# Side-chain swaps in a minibinder against RecX

The target is the regulatory protein RecX from Mycobacterium ulcerans.

Target sequence: MTVSFPPPSTSEPSREEQARALCLRLLTARSRTRAELAGQLAKRGYPEDVGDRVLDRLTAVGLVDDADFAADWVQSRRANAGKSRRALAAELQAKGVDQDVIGTALAGLDAGAERGRAEQLVRTKLRREKLTEDDARVTRRLVAMLARRGYSQTVACEVVIAELAAERDRRRV

Starting minibinder sequence: GEEEEEDEEDEEEEEEEEEEEEDMARIQVQMRKKRLTRLIDYYESLGDDSEENKQILKDLKQMLKDLIETYGHLLQ

The two are predicted to dock like this:
Amino acid sequence: MTVSFPPPSTSEPSREEQARALCLRLLTARSRTRAELAGQLAKRGYPEDVGDRVLDRLTAVGLVDDADFAADWVQSRRANAGKSRRALAAELQAKGVDQDVIGTALAGLDAGAERGRAEQLVRTKLRREKLTEDDARVTRRLVAMLARRGYSQTVACEVVIAELAAERDRRRV
Amino acid sequence: GEEEEEDEEDEEEEEEEEEEEEDMARIQVQMRKKRLTRLIDYYESLGDDSEENKQILKDLKQMLKDLIETYGHLLQ
């Protein structure tokens, strides 16, 4: 589909203009991190210094914004069944987002809010659970449920143990 | 016993996957809308009246219109 580019001389866009046009076309298709765009520029043979100038300018005007990307990603993945902090960090790292930016995006996730969601999920399941004297089976199943949603082993175990104890107390009266 | 417990876990897993897909669709539409809006603002701010830029801007506005018409129910 791509038409062959004539030599960059009189009426042709500069290498920098071509790189910018590519980035804008890629951004039209979907949101992308700086690293994703840098990779596409390198794949097409653009020198790193040309790519950096383009990406710095696109960053300055707000079209490339890894902090905004990470914040949106964290919000969407958390709202989408409570991905854990570790899972979110791994996803953003795979997209080439800098560790400082990842840390900032995750700082808005309060450990209590993440735990509160896990507590509510477990509490809902426990209301209909037939509880015996052996909690190991119920614990394993509920911990697995939280693990599928990306909660750490520590959070999952702590939440399930606490909620089981609370449910047994509610049933004793 | 054990087979019944595994069946329950499979059903829970399937329900969780469906919920995740629905939420992901909503967020992806929101991110696309934000991106298209920013691109439109950028091209308008350039003041470049070239036919290429006019066509790009027209295409972006059409993409945003189509997104809202097709997926507006997922937008807040």
């Amino acid at each position: 589909m791509t038409v062959s580019f004539p030599p960059p001389s009189t009426s042709e866009p500069s290498r920098e203009e071509q790189a910018r046009a590519l980035c804008l076309r890629l951004l039209t298709a979907r949101s992308r991190t700086r690293a994703e765009l840098a990779g596409q520029l390198a794949k097409r043979g653009y020198p790193e210094d040309v790519g950096d100038r383009v990406l710095d300018r696109l960053t300055a005007v707000g079209l490339v914004d890894d902090a905004d990307f990470a914040a949106d990603w964290v919000q969407s993945r958390r709202a989408n069944a409570g991905k854990s902090r570790r899972a979110l960090a791994a996803e953003l790292q795979a997209k080439g987002v800098d560790q400082d930016v990842i840390g900032t995006a995750l700082a808005g996730l309060d450990a209590g809010a993440e735990r509160g969601r896990a507590e509510q999920l477990v509490r809902t399941k426990l209301r209909r659970e037939k509880l015996t004297e052996d909690d190991a089976r119920v614990t394993r199943r509920l911990v697995a449920m939280l693990a599928r949603r990306g909660y750490s082993q520590t959070v999952a175990c702590e939440v399930v143990i606490a909620e089981l104890a609370a449910e047994r107390d509610r049933r004793r009266v | 016993g054990e087979e019944e417990e595994e069946d329950e876990e499979d059903e829970e897993e399937e329900e969780e996957e469906e919920e995740e897909e629905e939420d992901m669709a909503r967020i992806q539409v929101q991110m696309r809308k934000k991106r298209l809006t920013r691109l439109i603002d950028y091209y308008e701010s350039l003041g470049d009246d070239s036919e290429e830029n006019k066509q790009i801007l027209k295409d972006l506005k059409q993409m945003l219109k189509d997104l809202i018409e097709t997926y507006g129910h997922l937008l807040q």

All structures here are predicted, and every binding outcome is computed from their interfaces rather than measured.

## Trial 1: M31K

If the binder takes on M31K, its predicted engagement with the target will likely be preserved. Met31, in the binder's first helix, rests against target Asp72. Lysine could in principle pair with that acid, but the variant cannot be placed reliably, so no such pairing can be claimed. The starting design remains the current lead.

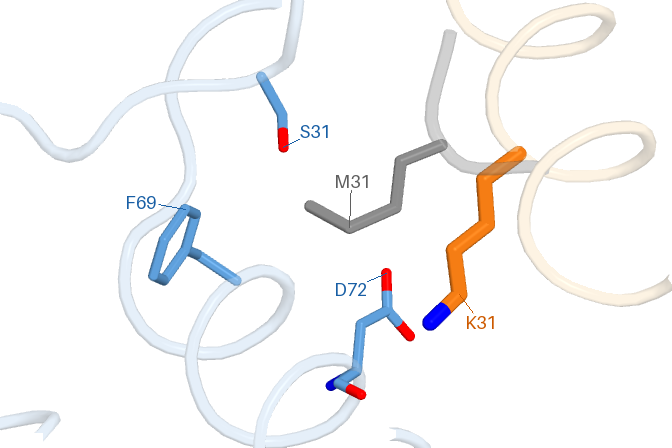
M31K near target Ser31, Phe69 and Asp72, with the old side chain gray, the new one orange and target residues blue. The close-ups each come from a single predicted structure, whose polar contacts are dashed; some don't hold up in repeat predictions, and the text doesn't count them.

## Trial 2: D23N

With D23N, the modelled complex stays about as strong as before. Binder Asp23, also in the first helix, lies against target Asn80. The neutral asparagine keeps that contact and adds a hydrogen bond to the Asn80 backbone. The binder also moves, trading salt bridges near its N-terminus, and the changes bring no net benefit. The swap is not kept.

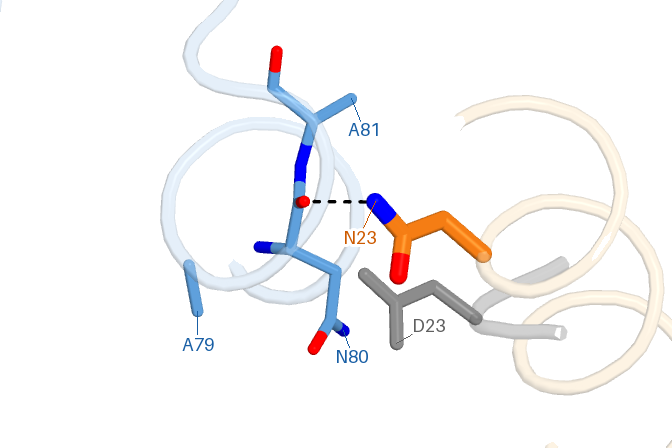
D23N beside target Ala79, Asn80 and Ala81.

## Trial 3: D23T

Carrying D23T, the binder forms a predicted interaction that roughly matches that of the current lead. The pose moves, and threonine touches target Ala79 in place of Asn80. Both neutral replacements are tolerated, which suggests that position 23 does not need its charge. Asp23 stays.

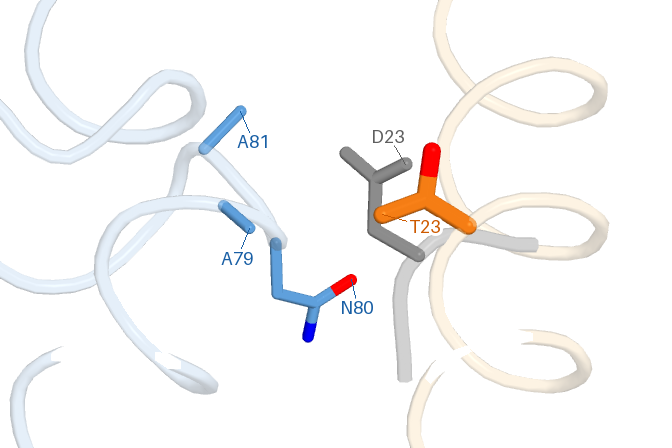
D23T with target Ala79, Asn80 and Ala81.

## Trial 4: M31L

M31L is expected to leave the complex essentially unchanged. In a shifted pose, leucine retains methionine's contact with target Asp72 and also meets target Ser31, forming a hydrogen bond through its own backbone. Exchanging one nonpolar side chain for another may simply offer little on this polar surface. The current lead stands.

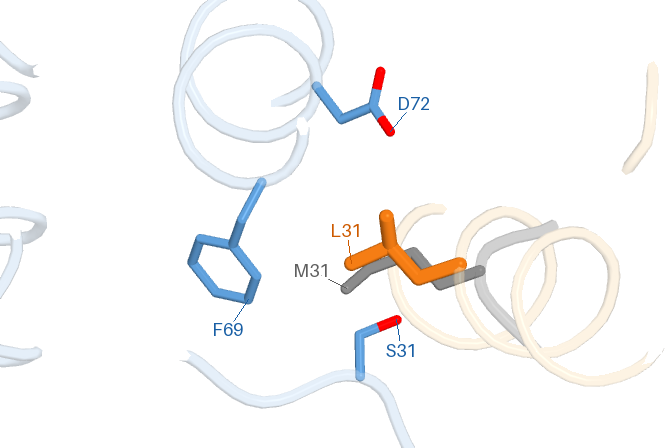
M31L near target Ser31, Phe69 and Asp72.

## Trial 5: D23N and V29A

Taken together, D23N and V29A appear binding-neutral in the prediction. Binder Asn23 again bonds to the backbone of target Asn80, while position 29, along the same helix, makes no lasting contact as valine or alanine. Hydrogen bonds appear nearby, but binder Glu12 loses its salt bridge to target Lys125 and binder Met31 leaves target Asp72. Gains and losses may cancel, and neither swap is kept.

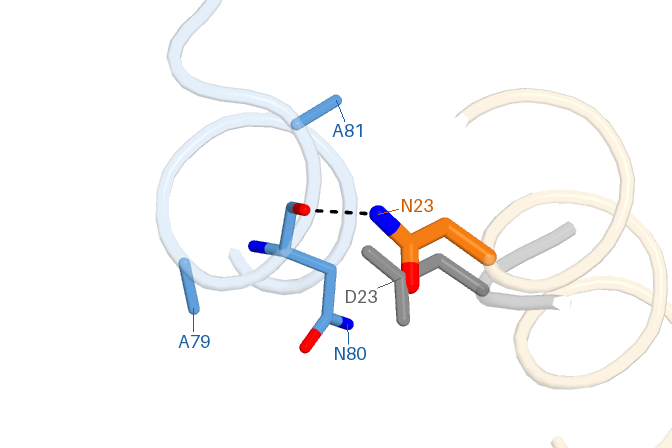
D23N alongside target Ala79, Asn80 and Ala81.

## Trial 6: M24S

The binder receives M24S, and the computed outcome for binding is an improvement. Met24, in the first helix, only grazes target Arg77 and Asn80. Serine sits against Asn80 as the binder repositions. A small polar side chain may let the helix settle more comfortably here than a long nonpolar one, although no new hydrogen bond accounts for the gain. This variant becomes the current lead.

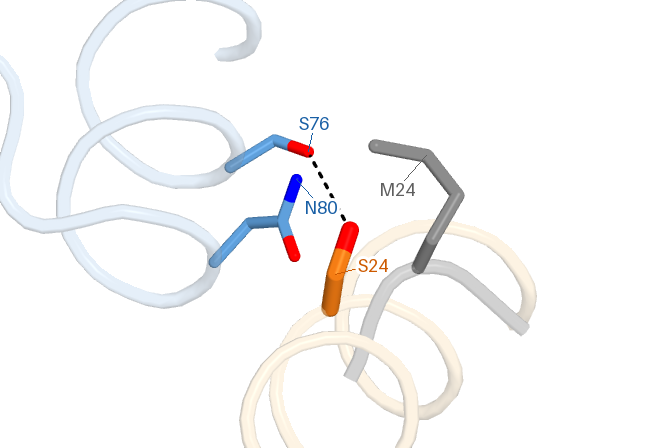
M24S near target Ser76 and Asn80, with the old binder laid onto the new pose.

## Trial 7: M31Q and N53D

If the binder takes on M31Q and N53D, its predicted engagement will likely be enhanced. Glutamine keeps methionine's contact with target Asp72 and adds a hydrogen bond to that residue's backbone, something an amide is well suited to do. Binder Tyr42 also gains a hydrogen bond to target Arg20.

Position 53, in the binder's second helix, has no consistent target contact before or after. Gln31 is therefore the tempting explanation, but neither swap is tested alone, so the credit belongs to the pair. Both join M24S in the current lead.

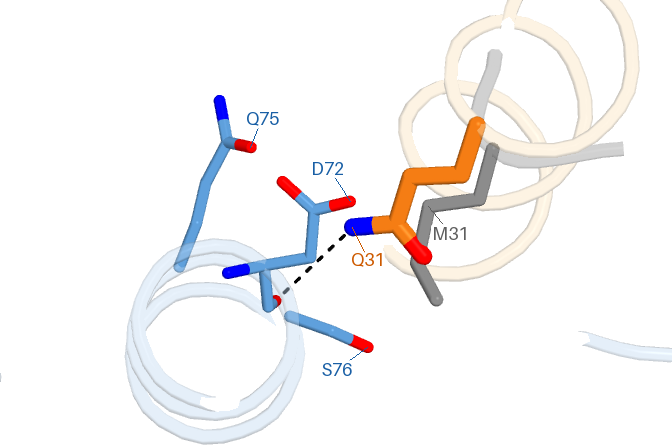
M31Q beside target Asp72, Gln75 and Ser76.

## Trial 8: S24A and S50L

With S24A and S50L, the modelled complex holds much as before. In the current lead, binder Ser24 now only brushes target Asn80, whereas alanine nestles against Ala79 and Asn80. Binder position 50 lies in a loop and engages the target in neither form. The pose shifts, and the bond from binder Tyr42 to target Arg20 disappears. Small size may matter more than a hydroxyl at position 24, though the second swap clouds that inference. Neither is carried forward.

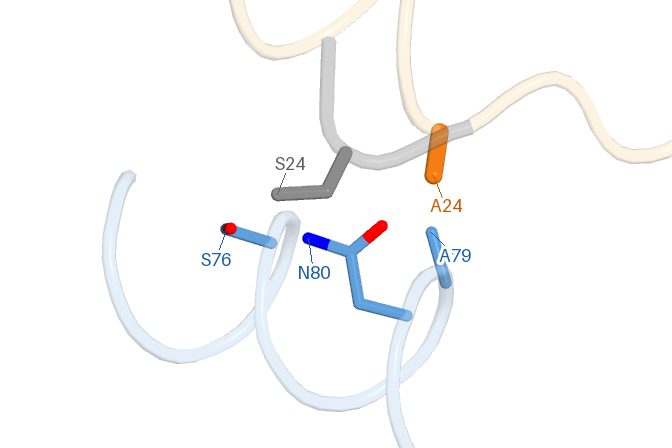
S24A with target Ser76, Ala79 and Asn80.

## Trial 9: Y42F

Carrying Y42F, the binder forms a predicted interaction far weaker than that of the current lead. Tyr42, in the first helix, lays its ring against target Leu24, Val61 and Leu63 and hydrogen-bonds to target Arg20. Phenylalanine lacks only the hydroxyl, yet no dependable binding arrangement emerges.

The hydroxyl seems important, perhaps suiting the polar edge of this hydrophobic patch. The Arg20 bond is unlikely to be the whole explanation, since trial 8 loses it without a net penalty. Tyr42 stays.

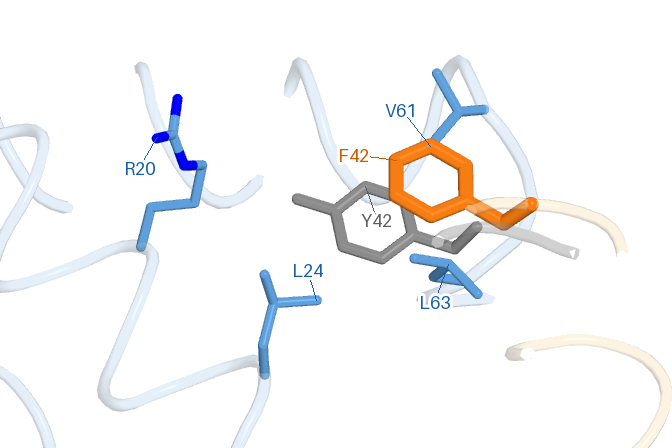
Y42F among target Arg20, Leu24, Val61 and Leu63.

## Trial 10: E5Q

E5Q is expected to leave the strength of the complex about the same. Glu5, near the binder's N-terminus, forms a salt bridge with target Arg137, while glutamine finds no regular partner. Binder Glu9 meanwhile gains a bridge to target Arg148, so neighboring glutamates may cover for one another. The swap is not retained.

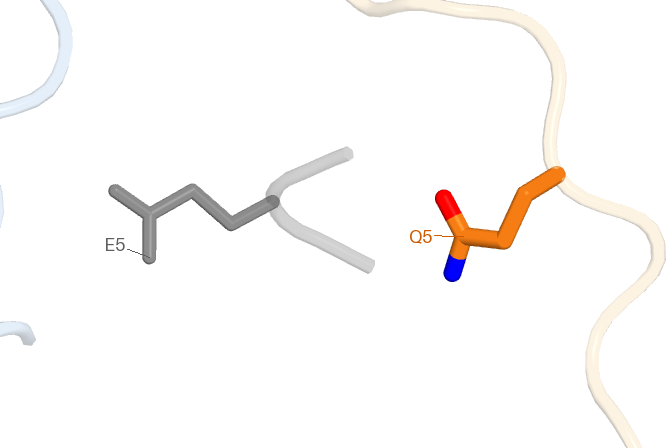
E5Q, with the old binder laid onto the new pose and no target residue close enough to draw.

## Trial 11: R35G

Taken on its own, R35G appears to favor binding in the model. Arg35, in the binder's first helix, hydrogen-bonds to the backbone of target Leu27 and Thr28 and leans on target Arg30 and Ser31. Glycine makes only glancing contact there. The binder shifts, its Glu5 pairing with target Arg140 and its Glu8 with target Arg137 and Arg141, while its Gln31 loses the hydrogen bond to target Asp72.

Removing a bulky positive residue beside target Arg30 may allow a better overall fit, even though glycine usually destabilizes helices. A well-connected side chain is not necessarily a helpful one. R35G enters the current lead.

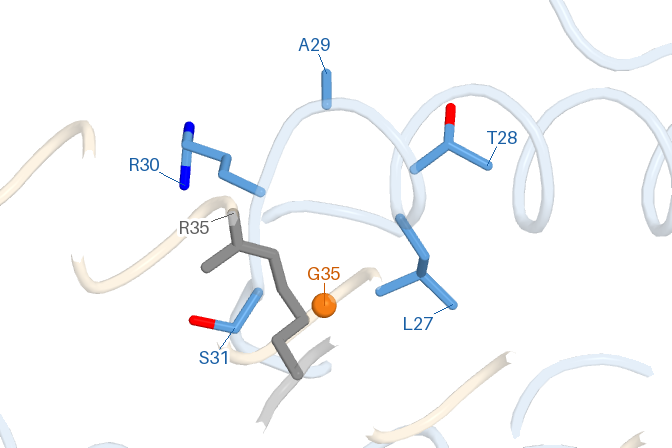
R35G beside target Leu27, Thr28, Ala29, Arg30 and Ser31.

## Trial 12: E12A

The binder receives E12A, and the computed outcome is no appreciable change. Glu12, in the acidic stretch of the first helix, now forms a salt bridge with target Arg141. Alanine touches that arginine without pairing charges. Nearby contacts rearrange, including a new bridge from binder Glu4 to target Lys130, which may compensate. The current lead is unchanged.

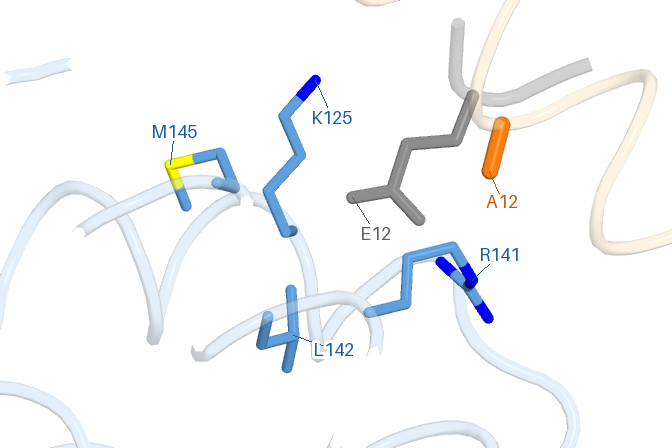
E12A near target Lys125, Arg141, Leu142 and Met145.

## Trial 13: E12K

If the binder takes on E12K, its predicted engagement will likely be impaired. Lysine pairs with target Glu129 but puts a positive charge beside target Arg141, glutamate's former partner. Bridges from binder Glu5 to target Arg140 and binder Glu8 to target Arg137 also vanish. Because alanine is tolerated, repulsion is a more plausible cause than the loss of Glu12's own bridge. Glu12 stays.

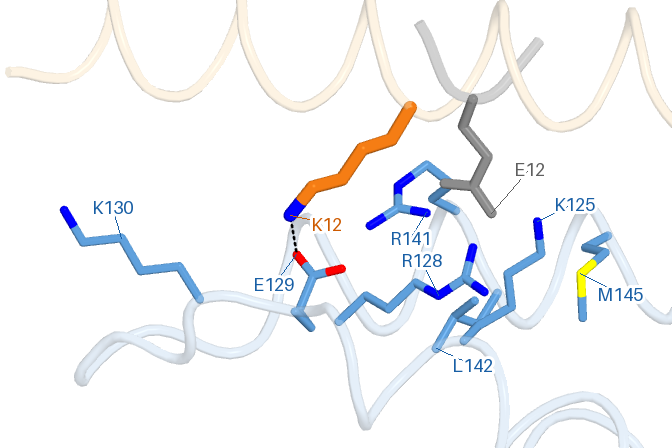
E12K among target residues including Lys125, Arg128, Glu129 and Arg141.

## Trial 14: Y42M

Owing to Y42M, the modelled complex weakens greatly. In the current lead, binder Tyr42 rests on target Val61 and Leu63, and with methionine the binder's placement becomes uncertain. Methionine and phenylalanine are both nonpolar, so hydrophobicity alone seems insufficient here. The swap is discarded.

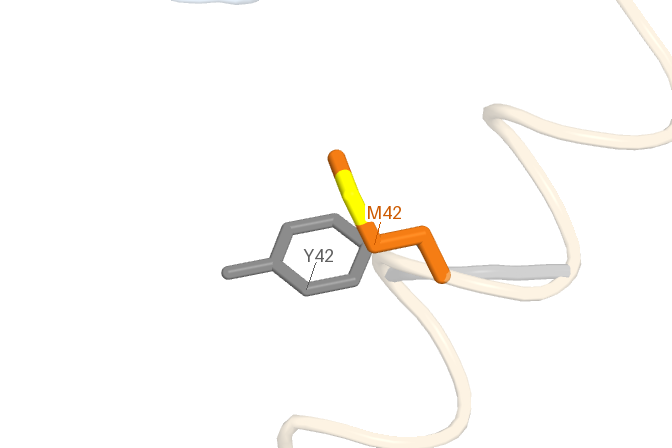
Y42M, with the old binder laid onto the new pose and no target residue near enough to show.

## The resulting design

The best design carries M24S, M31Q, R35G and N53D. It is predicted to bind far better than the start, and its interface is modelled with confidence.

Final sequence: GEEEEEDEEDEEEEEEEEEEEEDSARIQVQQRKKGLTRLIDYYESLGDDSEEDKQILKDLKQMLKDLIETYGHLLQ

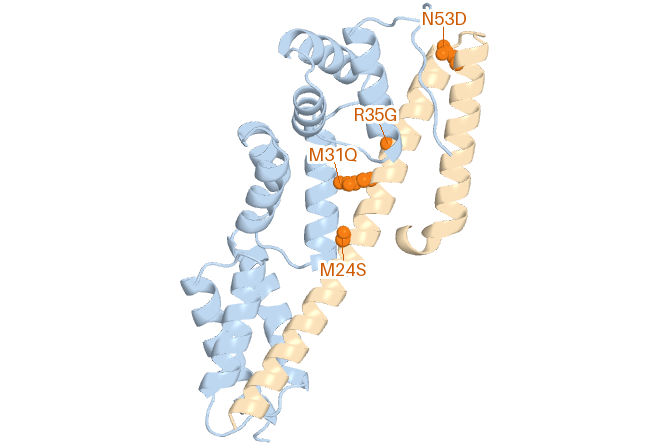
The whole final complex, with the target pale blue, the binder pale orange and side chains that differ from the start as orange spheres.

## What RecX wants from a binder

The predictions favor a long helix with an acidic N-terminal stretch. Binder glutamates between positions 5 and 20 meet basic target residues, including Arg77, Lys125, Arg137, Arg141 and Arg148. Farther along, the charges reverse: binder Lys34 and Arg38 pair with target Asp68, and Lys34 also reaches target Asp72. Binder Leu39 and Tyr42 cover the hydrophobic patch around target Leu63, while the second helix contacts the target's N-terminus.

The models prefer small residues at binder positions 24 and 35, and glutamine at 31 when paired with aspartate at 53. They tolerate neutral replacements at 5, 12 or 23, taken one at a time. They argue against a positive charge at 12 and, most strongly, against replacing Tyr42 with phenylalanine or methionine.